The target was the ribonuclease P protein component from Cytophagaceae.

Target sequence: MDQRLRKTERLKSKKVIDQLFARNGKDILALFSYPLKVNALAGASTALPQVMVSVSKRNFKRAVDRNLLKRRLREAYRLHKEILLTNDQWPASIAIVYVAKDILPFADIEKKMKFMLKQLGKASNSASASITREE

Starting nanobody, numbered sequentially along the chain: QVQLQESGGGLVQPGGSLRLSCAASGFTLSDYGSYWVRQAPEKGLEWVSTISISGTYTLYKESVKGRFTVSRDNAKNTLYLQMNSLKPEDAAQYYCATFYLDKDGNYEHYRGQGTQVTVSS

Here is the predicted structure of the unmutated complex.
Amino acid sequence: MDQRLRKTERLKSKKVIDQLFARNGKDILALFSYPLKVNALAGASTALPQVMVSVSKRNFKRAVDRNLLKRRLREAYRLHKEILLTNDQWPASIAIVYVAKDILPFADIEKKMKFMLKQLGKASNSASASITREE
Amino acid sequence: QVQLQESGGGLVQPGGSLRLSCAASGFTLSDYGSYWVRQAPEKGLEWVSTISISGTYTLYKESVKGRFTVSRDNAKNTLYLQMNSLKPEDAAQYYCATFYLDKDGNYEHYRGQGTQVTVSS
Repeated sequence: MDQRLRKTERLKSKKVIDQLFARNGKDILALFSYPLKVNALAGASTALPQVMVSVSKRNFKRAVDRNLLKRRLREAYRLHKEILLTNDQWPASIAIVYVAKDILPFADIEKKMKFMLKQLGKASNSASASITREE
Repeated sequence: QVQLQESGGGLVQPGGSLRLSCAASGFTLSDYGSYWVRQAPEKGLEWVSTISISGTYTLYKESVKGRFTVSRDNAKNTLYLQMNSLKPEDAAQYYCATFYLDKDGNYEHYRGQGTQVTVSS
């Protein structure tokens, strides 16, 4: 599979970004596996996910360090996004944030990216099995 | 002033059940993503389960899937973990945690003091 990250896969919509980071947003799924924190717009989609990456300015004051980490995040996602896309459905929008205080090796970031992508493809509607539809 | 308080741990035999609670004070739990982690002696923190801010979507570590159920009661500002069919490998200090993440990559992260789960025959 050619694993290029297409322009349409980059999350840029202000409206969607605001929704993804809204506090009381009821369909926001939050995941943590050090060094990654993830917000995803939970729900069923078959369109290519839109993804943004960020690096905490609190932890990294120098833009060069943040840009290095952003490149590593995008590379890990690009190489392994098939883990998410081989499921029946997945989140429409995903924000991935690097929260470690050190610049970790790519292999450590890659391992946790693969874990996160696996979990995002397995989201289930715990309430709708007996009460409501998730769509 | 944010505080998370876990409770409901204890000693149980293999196959038993426990229900953990996590009461939030000083903030509104429904504003935050929430999850359970655990730590066994000499081990790092291990993610157990995540529940969406609305409570509609859940995820589980594979080894607890089908045995554990995460839930939340936003009116009571409380997160729960129902643990059934407990195994010795589930013995750990259990923590609830929340975080908020902004679009610039800043975050707020809170974790309680934990509650001990011990499983022994």

All structures and binding effects described here were computed, not measured, and should be read as predictions.

The first trial changed the binder's Asp102 to Met in CDR3, where the aspartate had only grazed target Phe21. This was predicted to improve binding over the start, and the variant became the reference. Methionine also just brushed Phe21, but binder Lys103 gained a salt bridge to target Asp18. Removing the neighboring negative charge may have freed the lysine to pair.

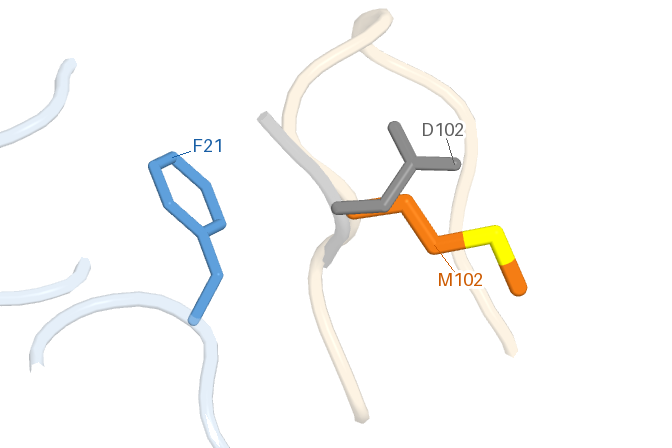
Asp102 to Met beside target Phe21, with the old side chain gray, the new one orange and target residues blue. In every panel, a dashed line is a polar contact in that particular model; the description keeps to bonds found in a majority of the models.

The second trial took Tyr32 to Trp in CDR1, replacing a residue that hydrogen-bonded to target Arg23. The predicted effect was neutral, and the reference was kept. Tryptophan hardly reached Arg23, which also lost its salt bridge to binder Glu108. A new backbone hydrogen bond between binder Asp31 and target Asn24 may have compensated.

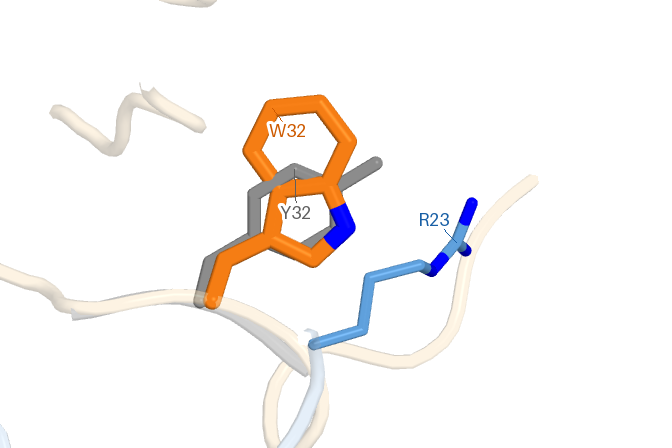
Tyr32 to Trp, with target Arg23.

Binder Tyr35, also in CDR1, rested against Phe32 on a target strand. Mutating Tyr35 to Asp was predicted to impair binding. Aspartate made only glancing contact with target Ala30 and Phe32, and a short, charged side chain probably suited this nonpolar patch poorly.

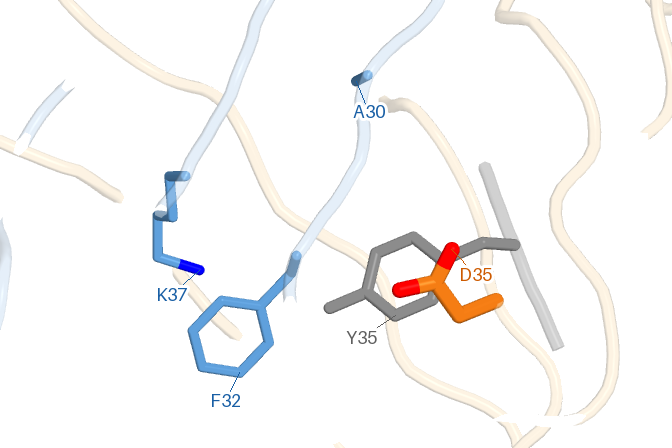
Tyr35 to Asp, with target Ala30, Phe32 and Lys37.

Next came Asp31 to Val, at a CDR1 position lying against target Arg23. The predicted effect was positive, and the mutation joined Met102 in the reference. Valine kept the Arg23 contact, while binder Ser52 and the Ile53 backbone gained hydrogen bonds to target Asp27. The benefit may therefore have come indirectly, through the seating of CDR2.

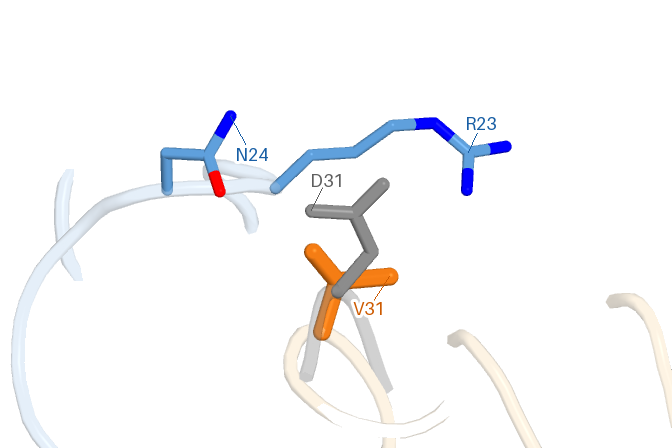
Asp31 to Val, with target Arg23 and Asn24.

In CDR2, Thr56 shared a backbone hydrogen bond with target Ser126. Changing Thr56 to Arg was predicted to impair binding. Arginine kept that bond and added a salt bridge to target Asp27 and contacts with Ala127, but binder Ser52 and Ile53 lost their hydrogen bonds to Asp27. It may have competed with its own loop for the aspartate.

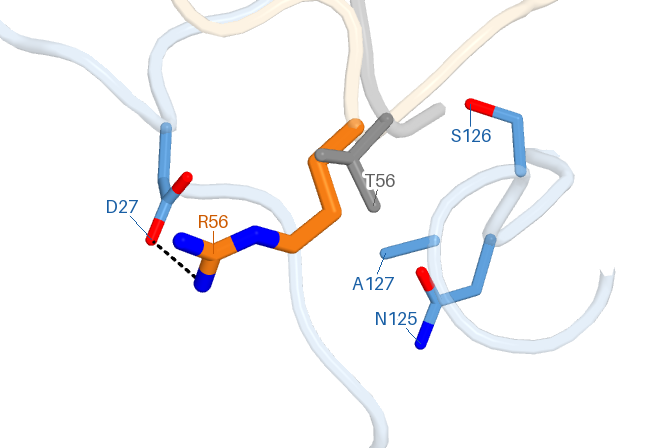
Thr56 to Arg, with target Asp27, Ser126 and Ala127.

The sixth trial, Tyr35 to Phe, removed the hydroxyl from the binder ring that leaned on target Phe32. Its predicted effect was negative. Phenylalanine only skimmed target Ala30 and Phe32, suggesting that an aromatic ring alone was not enough and that the hydroxyl added reach or helped position it.

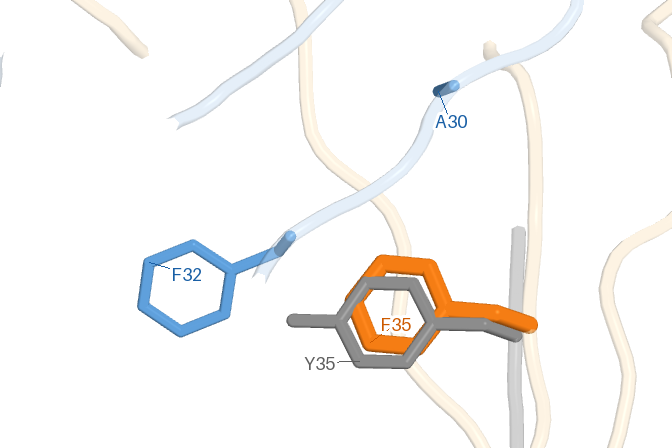
Tyr35 to Phe, with target Ala30 and Phe32.

Phe99 in CDR3 lay across target Ala30, Leu31, Phe32 and Lys37. Mutating Phe99 to Leu was predicted to impair binding severely. Leucine retained only Ala30 and Lys37, and binder Ser52 and Ile53 lost their hydrogen bonds to target Asp27. The smaller side chain probably could not cover the strand surface as the broad ring had.

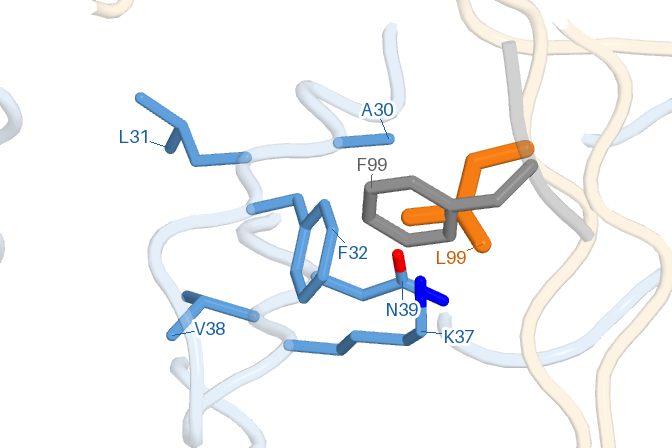
Phe99 to Leu, with target Ala30 through Phe32 and Lys37 through Asn39.

The eighth trial changed Ser52 to Tyr in CDR2, where serine hydrogen-bonded to target Asp27 and touched Leu29. The predicted effect was strongly negative. Tyrosine contacted target Leu29 and Ala123, but the nanobody shifted, and its Ile53 and Ser54 lost their hydrogen bonds to Asp27. The ring was likely too bulky for the space.

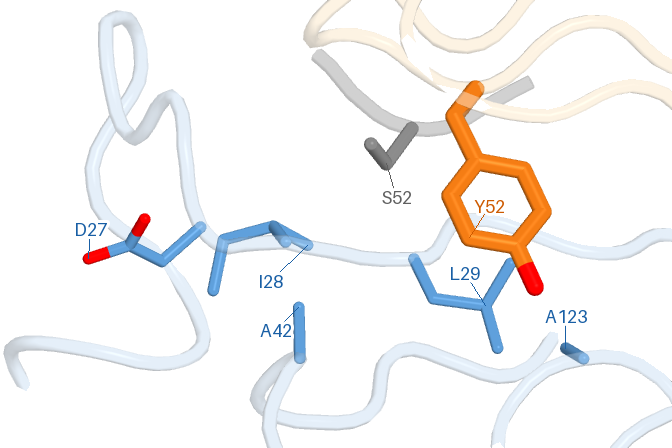
Ser52 to Tyr, with target Asp27, Leu29 and Ala123.

Leu59 in CDR2 sat between target Leu31 and the helix bearing Gln119, Lys122 and Ala123. The change of Leu59 to Asn was predicted to impair binding greatly. Asparagine hydrogen-bonded to the Gln119 backbone and still touched Lys122 and Ala123, but no longer Leu31. A polar bond apparently could not replace hydrophobic packing between strand and helix.

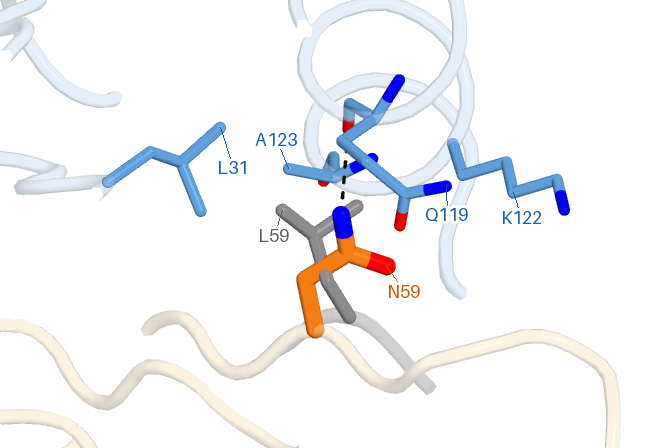
Leu59 to Asn, with target Leu31, Gln119, Lys122 and Ala123.

The tenth trial returned to the binder tyrosine against target Phe32, taking Tyr35 to Thr. A large negative effect was predicted. Threonine made no stable contact with the target and was probably too short to reach it. As with aspartate and phenylalanine, firm packing against Phe32 was gone.

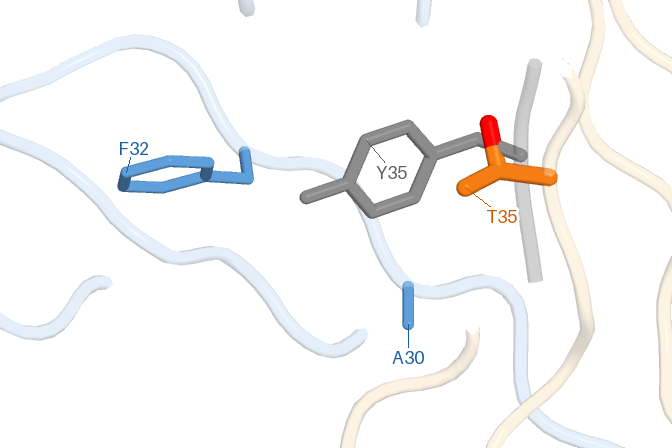
Tyr35 to Thr, with target Ala30 and Phe32.

Asp104 in CDR3 lightly touched the target stretch from Ser54 to Lys57. Mutating Asp104 to Ser was predicted to impair binding. Serine still brushed target Ser54, Val55 and Ser56, but not Lys57. Lost attraction to that lysine may have mattered, though such faint contacts left the cause uncertain.

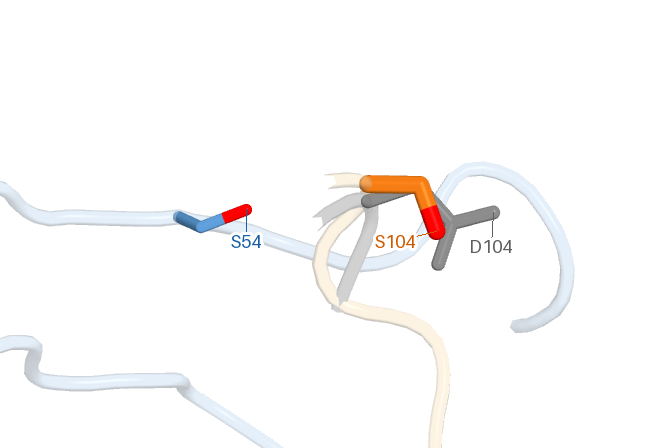
Asp104 to Ser, with target Ser54.

The twelfth trial shortened Ile53 to Val in CDR2. Isoleucine had lain against target Ile28, with its backbone hydrogen-bonded to Asp27 and Ile28. The predicted effect was negative. Valine touched target Gly25 and Lys26 instead, and binder Ser52 and Ser54 each lost a hydrogen bond to Asp27. The extra carbon of isoleucine may have helped hold the loop in register with the target strand.

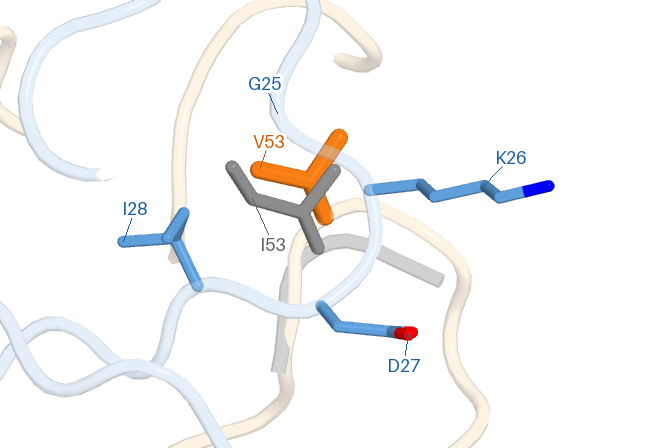
Ile53 to Val, with target Gly25 through Ile28.

Thr58 in CDR2 met target Ser124 through a backbone hydrogen bond. Changing Thr58 to Ile was predicted to impair binding. Isoleucine preserved the bond and added packing against target Ser126, so the contacts did not explain the result.

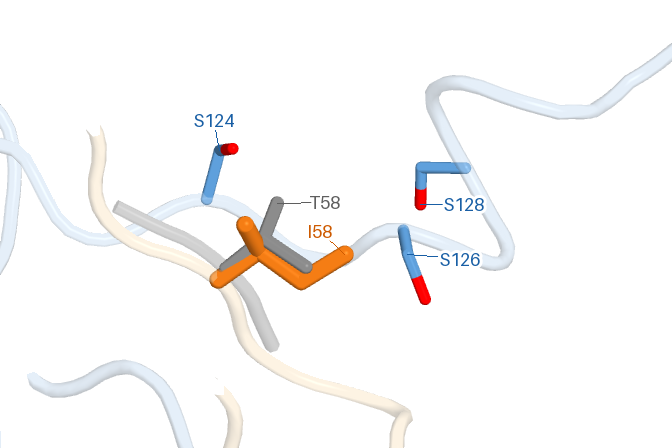
Thr58 to Ile, with target Ser124, Ser126 and Ser128.

The fourteenth trial, Ser52 to His, again replaced the binder serine that bonded to target Asp27 and touched Leu29. The predicted effect was sharply negative. The variant could not be placed reliably on the target, so its contacts were unknown. Together with the tyrosine result, this suggested little room for a ring here.

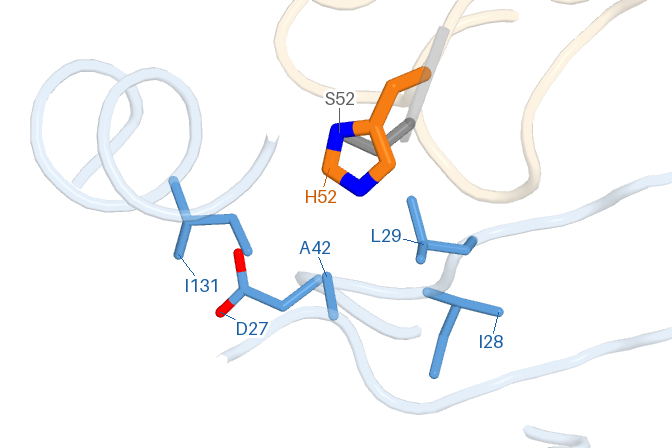
Ser52 to His, with target Asp27, Ile28 and Leu29.

With Phe99 to Ile, a branched side chain replaced the binder ring spanning target Ala30, Leu31, Phe32 and Lys37. This was predicted to impair binding heavily. Isoleucine held only Lys37, and binder Ser52 lost its hydrogen bond to target Asp27 and its contact with Leu29. As with leucine, hydrophobicity alone seemed unable to stand in for the ring's size and flat shape.

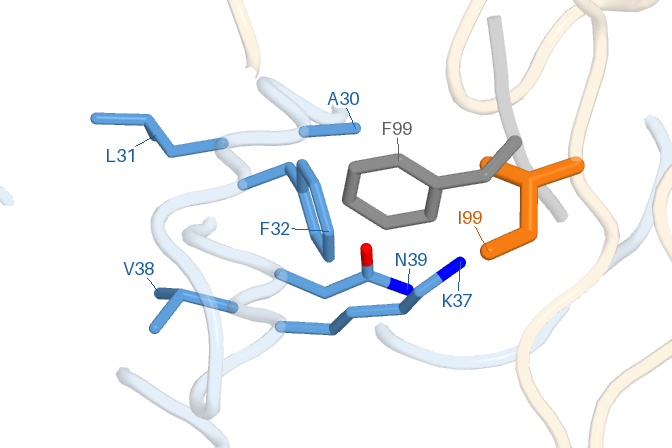
Phe99 to Ile, with target Ala30 through Phe32 and Lys37 through Asn39.

His109 in CDR3 touched target Phe32 and hydrogen-bonded to Lys37. Mutating His109 to Asp was predicted to improve binding, and this variant became the reference. Aspartate formed a salt bridge with Lys37, while binder Leu45 picked up contact with Phe32 and binder Thr50 hydrogen-bonded to the target's Ala30 backbone. Pairing the lysine with a full negative charge was the likely advantage.

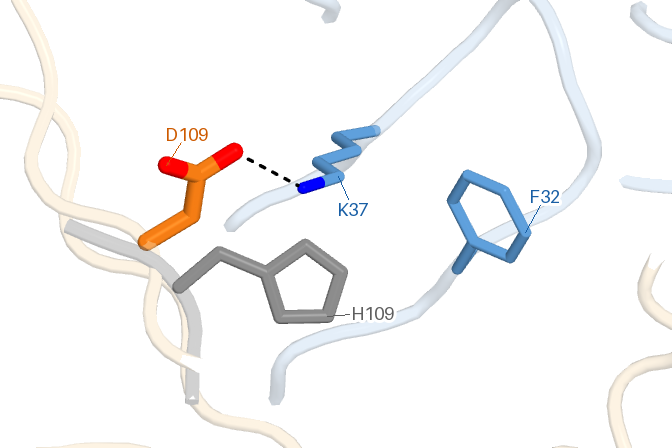
His109 to Asp, with target Phe32 and Lys37.

The seventeenth trial changed Thr50 to Ile in CDR2, where threonine touched target Leu29 and made that hydrogen bond to Ala30. The predicted effect was large and negative. Isoleucine settled against target Leu31, the nanobody moved, and binder Tyr35, Leu45 and Leu59 lost contact with target Ala30, Phe32 and Leu31, respectively. Losing the hydroxyl while adding bulk probably unseated the binder from this strand.

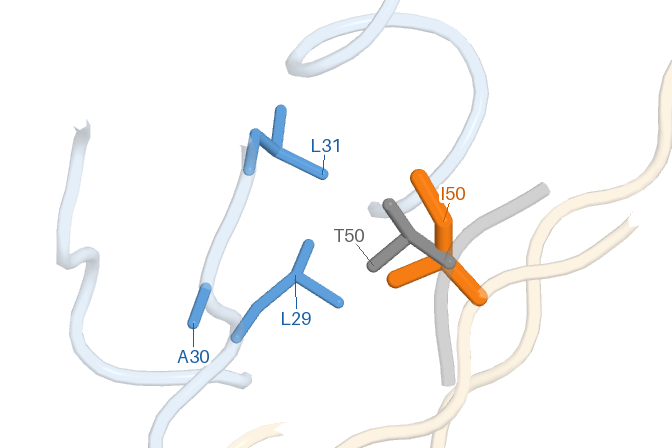
Thr50 to Ile, with target Leu29, Ala30 and Leu31.

The best design overall combined Asp102 to Met, Asp31 to Val and His109 to Asp, which together were predicted to improve binding greatly over the start.

Final sequence: QVQLQESGGGLVQPGGSLRLSCAASGFTLSVYGSYWVRQAPEKGLEWVSTISISGTYTLYKESVKGRFTVSRDNAKNTLYLQMNSLKPEDAAQYYCATFYLMKDGNYEDYRGQGTQVTVSS

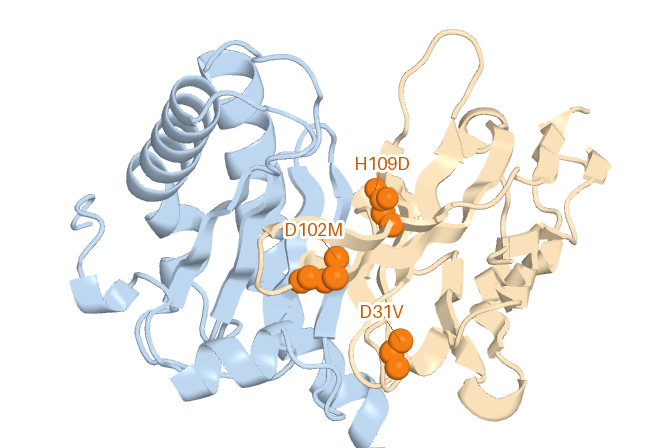
The final complex, with the target pale blue, the binder pale orange and the side chains that differ from the start as orange spheres.

The predictions favored a binder that covered the target's strands with closely fitting aromatic and nonpolar side chains. In the confidently modeled final complex, binder Tyr35 lay on target Ala30 and Phe32, and Phe99 on target Lys37, Val38, Asn39 and Val97. Binder Leu59 linked target Leu31 to the helix at Lys122 and Ala123. Along the target stretch from Asp27 to Ala30, small hydrogen-bonding side chains were preferred at binder Thr50 and Ser52, with isoleucine at 53. Binder Trp47, Tyr57, Leu101 and Tyr107 added packing but were not varied.

Around this core, the preferred charge depended on position. Aspartate was favored at binder position 109, opposite target Lys37, and at 104, whereas uncharged valine and methionine did better than aspartate at 31 and 102. The predictions argued against rings at 52, aliphatic replacements for Phe99, a polar residue at 59, isoleucine at 50 or 58, arginine at 56, and even modest trimming of Tyr35 or Ile53.